User: The target is an HTH LytTR-type domain-containing protein from Larkinella. Its site combines an exposed strand with neighbouring helices and loops, and the binder is an 84-residue miniprotein.

Target: MESTLVTHLSGWGNYTRIHYADGKEKVVCRTLKRALAKTPFSHFIRIHRKTAVNPFFVARIRWPANAQAGSARCIIKGSASPGGQSLTVSRRRIALVRRQFDQYHHVADGHS

Starting binder: QVDARVPLRVLLMREPDGSVLVIAVLPLPDGEFALAALRVPRVPLGDPEARRQVVEEARRRLEREHGVRVAPDGITSNARERLQ

Predicted complex (target, then binder):
């Protein structure tokens, strides 16, 4: 199963729903945490307790105006809705998610 | 609207099959991040010219997909500051 066709994962209990770019879905009997522990999803970014995104399919991230303004939005391209799908980045994960994109820039500069 | 001074950040991440996932991230004035991604078969990440070519491709894709313009000095400035 190649992750390049998967836009995001959504979890509930012992199950994870795999969302494909063509709008199709598959359910596997694994928690979201366990699904993210291994390939092909180990590079996905957890944005919410029940959601992880494939960074390859993220088109936009909208940060709140200030720390009290609420959650961030993660806009996914390639969903069944051509205008994109908006997913919530939980407030407690905003700093971590921002840092993950900033940290990856350091690796790209050739100092890993 | 296009702005010549907007900084660009590029992530390069090697996949298990040896290909490289390239993700360009552009902070926009309204507080959004605009992103574009491509997958290239193999890039010698220790080769500065190969990395420059991949970064340039990511910049062009981002500009095309979001209707923005990224100035060369904007890229250089953001890489030097390393917004951590």
């Amino acid at each position: 199963m190649e992750s390049t066709l998967v836009t995001h994962l959504s979890g509930w209990g012992n199950y994870t729903r795999i969302h494909y770019a063509d709008g199709k879905e598959k359910v596997v009997c694994r928690t979201l945490k366990r699904a993210l522990a291994k390939t092909p999803f180990s590079h996905f970014i957890r944005i919410h307790r029940k959601t992880a995104v494939n960074p390859f399919f993220v088109a936009r991230i909208r940060w709140p105006a200030n720390a009290q303004a609420g959650s961030a939005r993660c806009i996914i391209k390639g969903s069944a809705s051509p205008g994109g799908q908006s997913l919530t980045v939980s407030r407690r994960r905003i700093a971590l998610v921002r840092r993950q994109f900033d940290q990856y820039h350091h690796v790209a500069d050739g100092h890993s | 609207q296009v702005d010549a001074r907007v900084p660009l950040r590029v992530l390069l991440m090697r996949e298990p099959d040896g290909s490289v996932l390239v993700i360009a991230v552009l902070p926009l004035p309204d507080g959004e991040f605009a992103l574009a991604a491509l997958r290239v078969p193999r890039v010698p990440l220790g080769d500065p010219e190969a990395r420059r070519q991949v970064v340039e491709e990511a910049r062009r894709r981002l500009e095309r997909e979001h209707g923005v313009r990224v100035a060369p000095d904007g890229i250089t400035s953001n890489a030097r500051e390393r917004l951590q």

How do they meet?

Reply: The binder's third strand pairs with the target's backbone at Ala59 and Ile61, while its second strand covers target Pro55, Phe56 and Phe101. Every structure and outcome here comes from computation, with no affinity measured.

User: Glu15, on the binder's first strand, only grazes target Ser3 and His43. Is Glu15Val predicted to make the binder less effective?

Reply: No, far more effective, by prediction. Val15 rests against target His43 and the pose shifts, bringing binder Pro16 onto that histidine and binder Leu21 onto target Pro55. A small nonpolar side chain probably settles here more easily than a charged one. This becomes the working design.

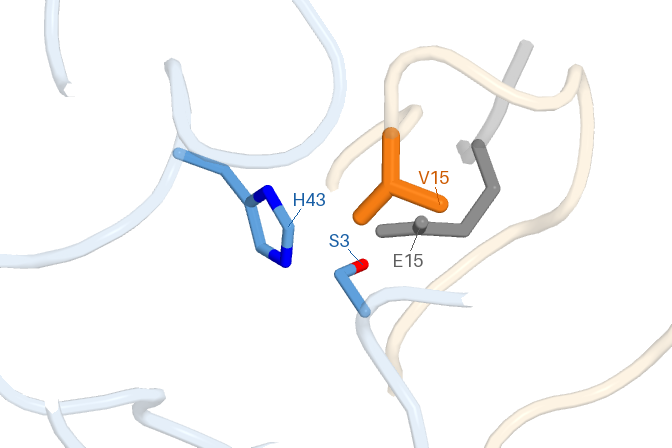
Glu15Val beside target Ser3 and His43, with the old side chain gray, the new one orange and target residues blue. Throughout, dashed lines are the polar contacts of just the one model drawn; the text goes by what most predictions agree on, which may be fewer bonds.

User: Binder Leu21 lies against target Pro55 and Phe56, while binder Arg5 and Asp17 make no lasting contact. Does Arg5Val/Asp17Asn/Leu21Arg leave modelled binding intact?

Reply: No, it severely impairs predicted binding, and no reliable pose emerges. A charge on that nonpolar patch is the likeliest cause, though the three substitutions are not separated.

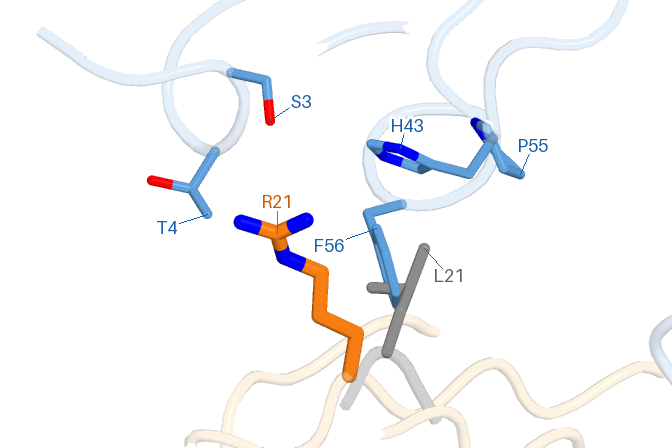
Leu21Arg with target His43, Pro55 and Phe56.

User: Would Val15Leu/Leu21His tighten or loosen the predicted grip? The valine touches target His43, the leucine target Pro55 and Phe56.

Reply: Loosen it greatly, with no dependable pose predicted. Histidine may be too polar for the patch, or leucine too large beside target His43.

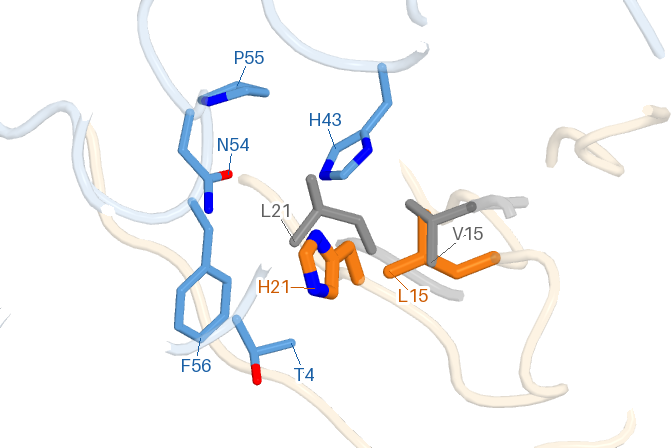
Val15Leu/Leu21His near target His43, Pro55 and Phe56.

User: Binder Leu35 sits among target Val58, Ala59, Arg60, Ile61 and Phe101. Binder Arg39 meets target Thr4 and Phe56, and binder Arg82 has no regular partner. Does Leu35Phe/Arg39Tyr/Arg82Ala render the binder less effective?

Reply: No; it is predicted to be about equally effective. Both rings meet the same target residues as their predecessors, which may explain why. The working design stays.

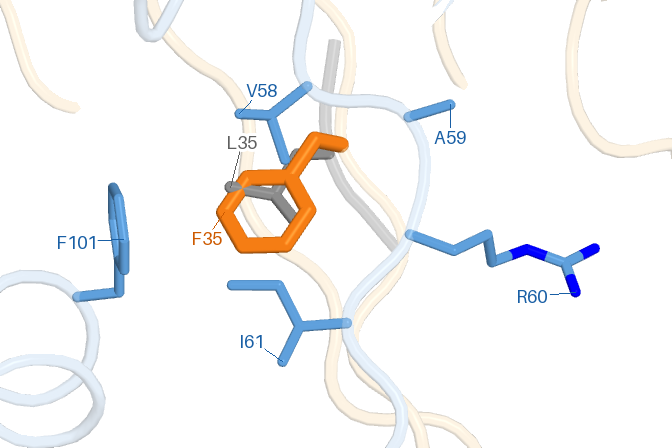
Leu35Phe among target Val58, Ala59, Arg60, Ile61 and Phe101.

User: Does Leu21Ile alone, at the contact with target Pro55 and Phe56, leave binding intact?

Reply: No, predicted binding suffers badly. Ile21 keeps target Phe56 but trades Pro55 for His43, and binder Pro16 loses target Thr39 and His43. Branching nearer the backbone seems to disturb the surrounding fit in this design, although the side chain is just as nonpolar.

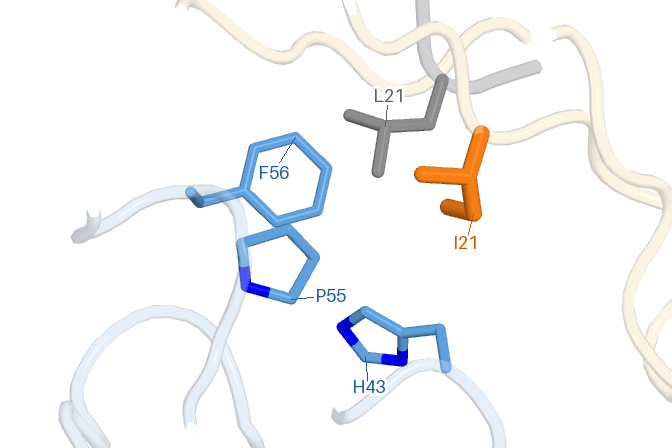
Leu21Ile beside target His43, Pro55 and Phe56.

User: Binder Glu32 forms salt bridges with target Arg60 and Arg62, binder His66 hydrogen-bonds to target Ala59 and Arg60, and binder Val10 has no stable contact. Would Val10Thr/Glu32Gln/His66Phe tighten or loosen the grip?

Reply: Loosen it sharply, according to the prediction, which finds no trustworthy pose. Glutamine lacks the charge and phenylalanine cannot make histidine's hydrogen bonds, but the blame cannot be assigned to one substitution.

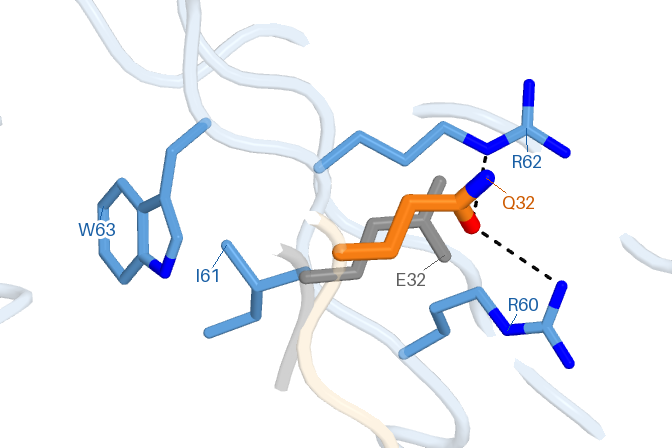
Glu32Gln with target Arg60, Ile61, Arg62 and Trp63.

User: On the binder's third strand, Phe33 touches target Trp63, Arg98 and Phe101; Ala34 skims target Ala59 and Arg60; and Arg39 meets target Thr4 and Phe56. Does Phe33Trp/Ala34Leu/Arg39Tyr make the binder less effective?

Reply: No, it is predicted to be more effective. Trp33 keeps the backbone hydrogen bond to target Ile61 and lies against target Ile61, Trp63 and Phe101. Leu34 reaches target Arg60, while Tyr39 keeps the old partners. In the shifted pose, binder Val10 also pairs with the backbone of target Val107. Larger side chains plausibly bury more surface along the paired strand. All three enter the working design.

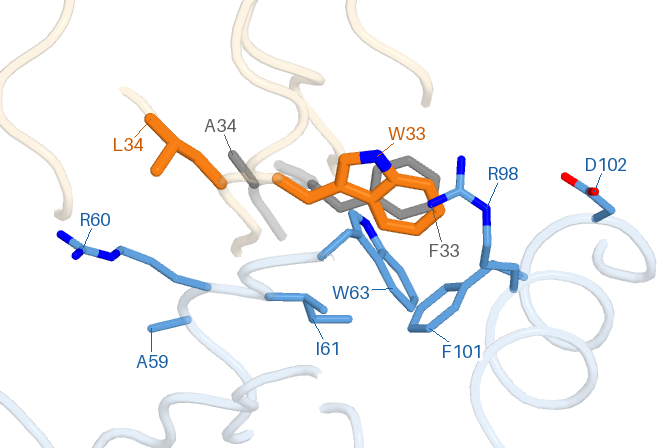
Phe33Trp/Ala34Leu with target Arg60, Ile61, Trp63 and Phe101.

User: Binder Leu35 still contacts target Val58 through Ile61 and Phe101, while binder Val43 has no settled partner. Does Leu35Phe/Val43Ser leave binding intact?

Reply: Yes, and it improves predicted binding. Phe35 keeps those neighbours and the backbone bond to target Ala59, and Ser43 stays unengaged. The pose moves, adding contacts from binder Arg9 to target Asp102 and binder Trp33 to target Arg98, but losing the pairing with target Val107. The ring may fill its space better, yet it brought no gain in earlier company, so context or Ser43 may matter. Both join the working design.

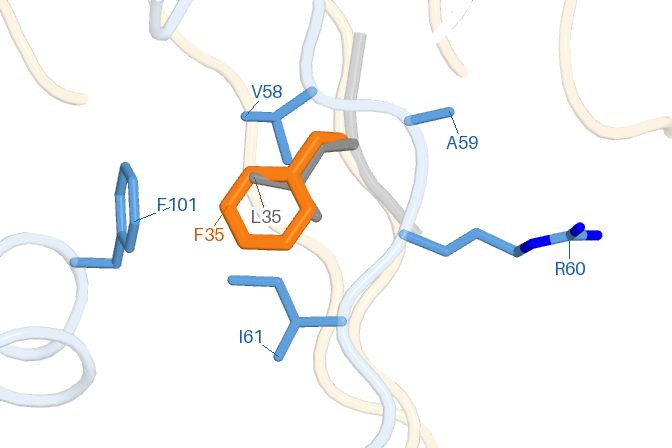
Leu35Phe with target Val58 through Ile61 and Phe101.

User: Binder Asn78 touches target Tyr104, and binder Leu12 touches nothing consistently. Would Leu12Phe/Asn78Arg tighten or loosen the grip?

Reply: Neither, likely, as predicted binding is about the same. Arg78 loses the tyrosine, and Phe12 merely brushes target Tyr104, His105 and Val107. Both positions appear peripheral, and neither substitution is kept.

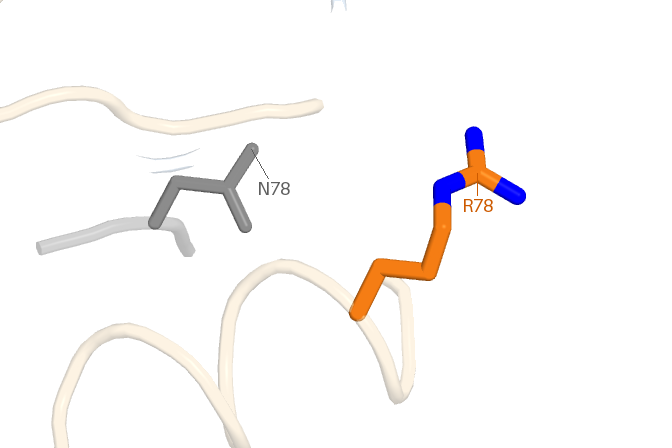
Asn78Arg, with the old binder laid onto the new pose and no target residue close enough to draw.

User: Binder Leu11 rests on target Phe101, and binder Arg14 grazes target His43. With the unengaged Leu12 included, does Leu11Ala/Leu12Phe/Arg14Lys render the binder less effective?

Reply: No; about equally effective in the model. Binder Ala11 and Met13 meet target Tyr104, Phe12 meets target His105, and Lys14 still only grazes target His43. These new contacts may offset the loss of others with target Asp102. The working design is unchanged.

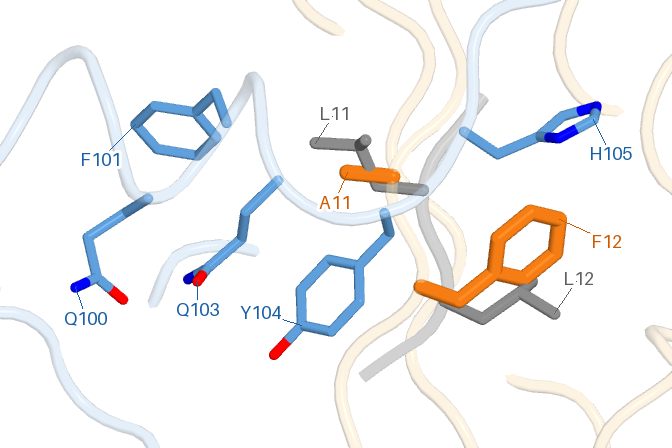
Leu11Ala/Leu12Phe near target Phe101, Tyr104 and His105.

User: Neither Leu12 nor Gly74 of the binder holds a contact with the target. Does Leu12Phe/Gly74Arg leave binding intact?

Reply: Yes, predicted binding is essentially untouched, presumably because neither new side chain engages the target. The pair is not carried forward.

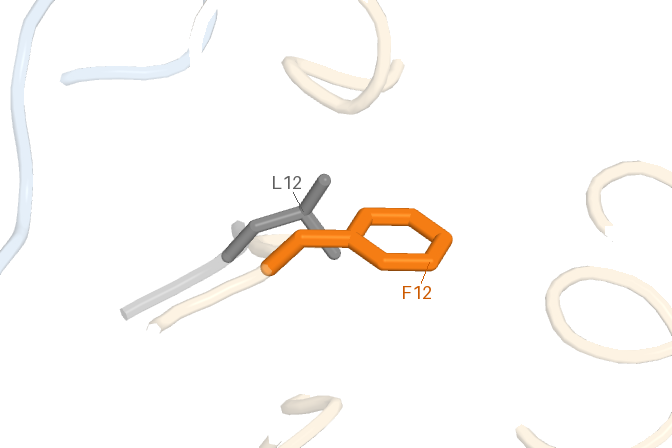
Leu12Phe, with no target residue near enough to show.

User: Binder Leu21 covers target Pro55 and Phe56, binder Phe35 sits by target Val58 through Ile61 and Phe101, and binder Gln84 is free. Would Leu21Phe/Phe35Trp/Gln84Ser tighten or loosen the grip?

Reply: Loosen it considerably, in the prediction. Trp35 reaches target Ile45 and Pro55, hydrogen-bonding to the proline's backbone, while binder Phe21 and Met13 lose that proline. Ser84 remains free. The bigger rings may crowd the patch and displace their neighbours.

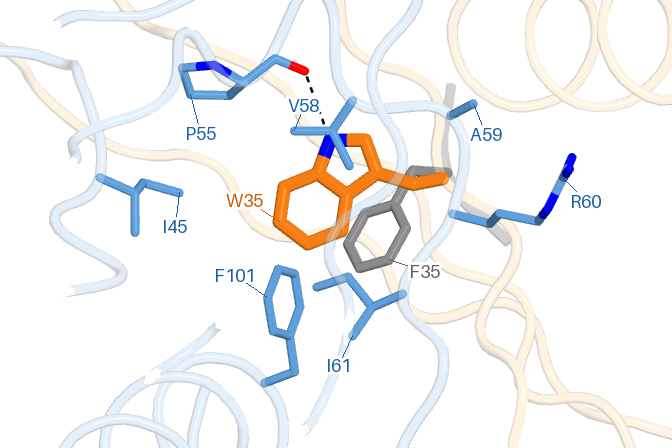
Phe35Trp among target Ile45, Pro55, Val58, Ile61 and Phe101.

User: Arg82, in a binder loop, has no persistent target contact. Does Arg82Ala alone make the binder less effective?

Reply: No; it is expected to bind about equally well. Ala82 finds no partner either, so this side chain seems dispensable, although the pose shifts. The working design keeps its arginine.

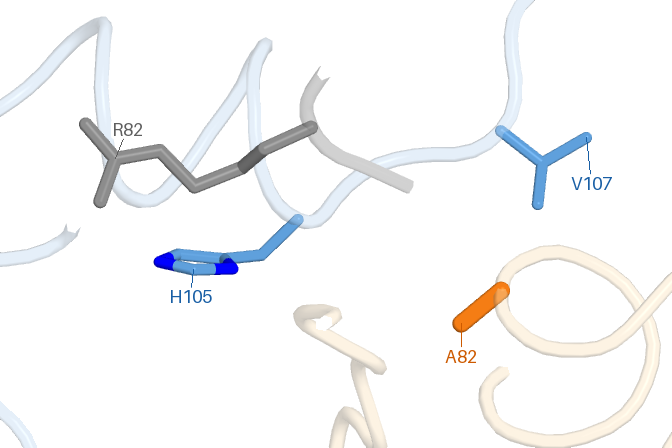
Arg82Ala with target His105 and Val107, the old binder laid onto the new pose.

User: Does Leu11Ala/Leu12Phe/Leu21Ile leave binding intact? The first leucine touches target Phe101, the second nothing lasting, and the third target Pro55 and Phe56.

Reply: Yes, computed binding is much the same. Ala11 meets target Tyr104, Phe12 brushes target His105, and Ile21 retains target Phe56. Leu21Ile alone is very costly in an earlier design, so its effect apparently depends on its surroundings. The shifted pose may compensate, but the contacts do not clearly explain how. Nothing is carried forward.

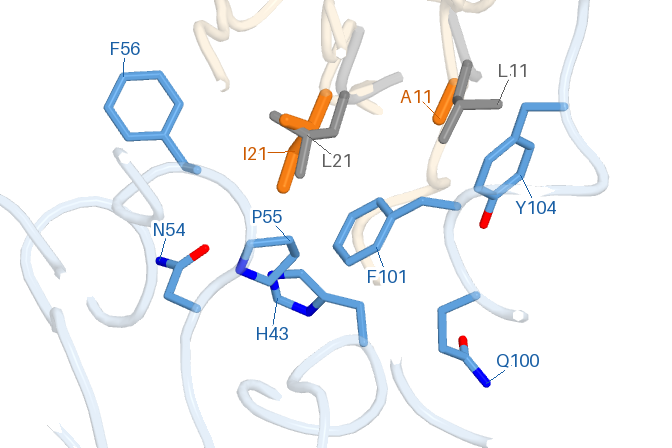
Leu11Ala/Leu21Ile with target Pro55, Phe56, Phe101 and Tyr104.

User: Binder Glu32 pairs with target Arg60 and Arg62, while binder Ile75 has no regular contact. Would Glu32Lys/Ile75Val tighten or loosen the grip?

Reply: Loosen it drastically, by prediction, leaving no credible pose. Repulsion between lysine and the arginines is the natural inference, though Ile75Val could contribute.

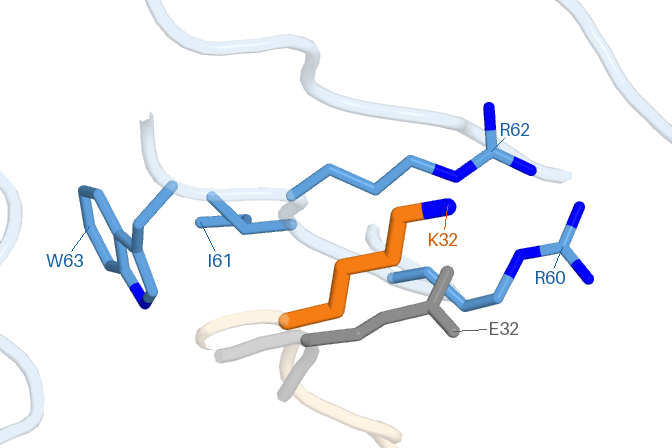
Glu32Lys beside target Arg60 and Arg62, with the variant laid onto the earlier design's pose.

User: Does Asn78Arg on its own, replacing the asparagine that touches target Tyr104, render the binder less effective?

Reply: No; about equally effective, as modelled. Arg78 holds no contact, and binder Leu11 picks up target Tyr104 as the pose moves, perhaps making up the difference. The working design stands.

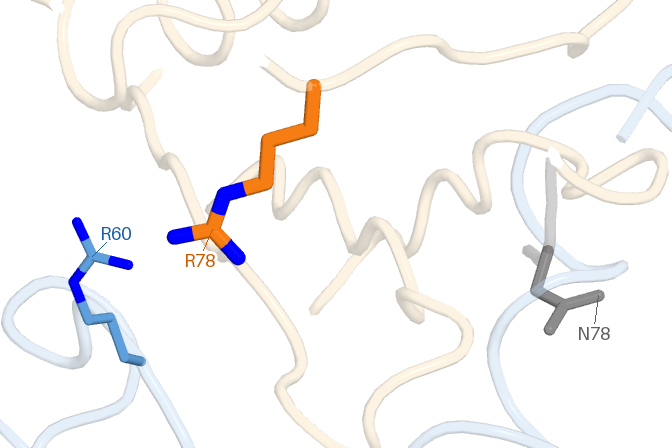
Asn78Arg with target Arg60, the old binder laid onto the new pose.

User: Binder Leu21 contacts target Pro55 and Phe56, binder Leu34 target Arg60, and binder Phe35 the target's strand and Phe101. Does Leu21Ile/Leu34Ala/Phe35Trp leave binding intact?

Reply: No, it greatly weakens predicted binding. Trp35 again extends to target Ile45 and Pro55, Ile21 exchanges target Pro55 for His43, and Ala34 scarcely reaches target Arg60. Crowding and lost packing may combine. Both designs with Trp35 fare poorly, but both also alter binder position 21, so tryptophan is only a suspect.

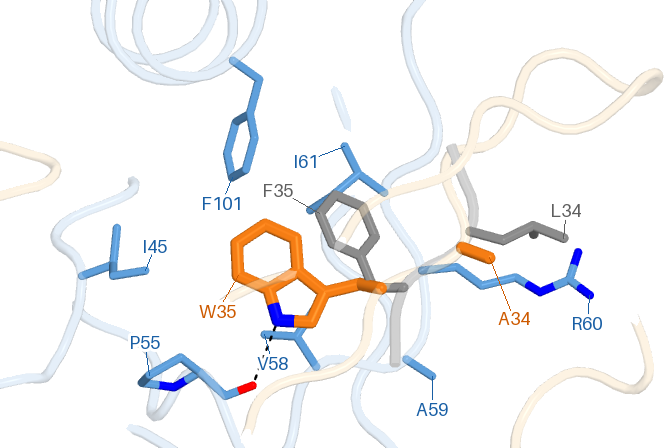
Leu34Ala/Phe35Trp with target Ile45, Pro55, Arg60 and Phe101.

User: Would Leu11Ile/Leu34Val/Ala37Tyr tighten or loosen the grip? The old residues touch target Phe101, Arg60 and Phe56, respectively.

Reply: Loosen it markedly, the prediction says. Ile11 meets target His105, Val34 keeps target Arg60, and Tyr37 lies against target Phe56, Val58 and Lys77, hydrogen-bonding to the target backbone at Pro55 and Val58. However, binder Val15 loses target His43 and binder Met13 loses target Pro55. The tyrosine may lever the binder out of position despite its new bonds.

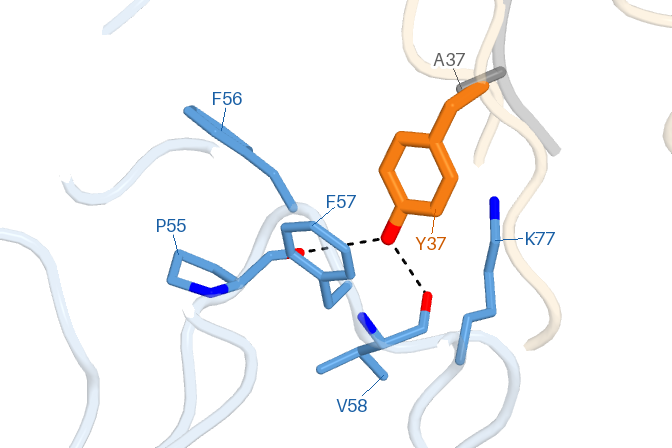
Ala37Tyr near target Pro55, Phe56, Val58 and Lys77, with the old binder laid onto the new pose.

User: Binder Leu21 rests on target Pro55 and Phe56, and binder Glu32 bridges target Arg60 and Arg62. Does Leu21Met/Glu32Asn make the binder less effective?

Reply: No; predicted binding is about equal. Flexible Met21 preserves both of leucine's contacts, and Asn32 still lies against the arginines without salt bridges. A negative charge there therefore seems optional, at least in this pairing. The working design stays.

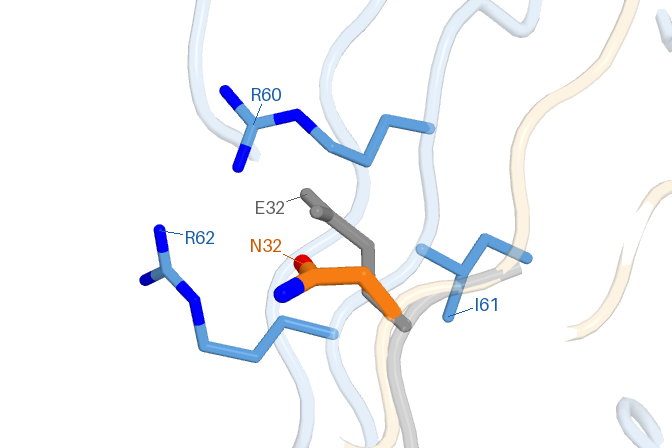
Glu32Asn beside target Arg60, Ile61 and Arg62.

User: Which design comes out best overall?

Reply: The one carrying Glu15Val/Phe33Trp/Ala34Leu/Leu35Phe/Arg39Tyr/Val43Ser. It is predicted to bind far better than the start, with a confidently modelled interface.

Final binder: QVDARVPLRVLLMRVPDGSVLVIAVLPLPDGEWLFAALYVPRSPLGDPEARRQVVEEARRRLEREHGVRVAPDGITSNARERLQ

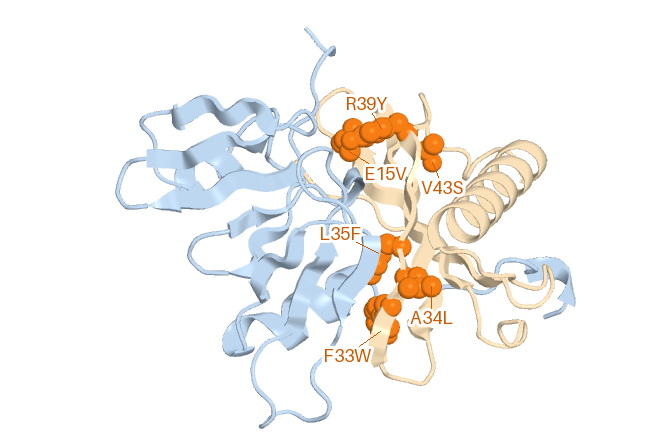
The whole final complex, with the target pale blue, the binder pale orange and side chains that differ from the start as orange spheres.

User: What does this target want from a binder?

Reply: The predictions favor a strand paired with the target backbone at Ala59, Ile61 and Trp63, carrying substantial nonpolar side chains. Binder Trp33 lies by target Trp63 and Phe101, binder Leu34 on target Arg60, and binder Phe35 among target Val58, Ile61 and Phe101, though their benefits appear only in combinations.

The clearest single gain is a small nonpolar valine at binder position 15, against target His43. At binder position 21, the predictions favor leucine, or possibly methionine, covering target Pro55 and Phe56. Facing the target's arginines, binder position 32 suits glutamate and can accept asparagine. Binder His66, with its hydrogen bond to target Ala59, seems worth keeping, while the substitutions at binder positions 12, 74, 78 and 82 offer little.

The predictions disfavor designs with arginine, histidine or phenylalanine at binder position 21, lysine at 32, tryptophan at 35 or tyrosine at 37, although each comes with other substitutions. Isoleucine at 21 is risky and depends on context. Extra bulk appears useful only where it leaves the packing around target His43 and Pro55 in place.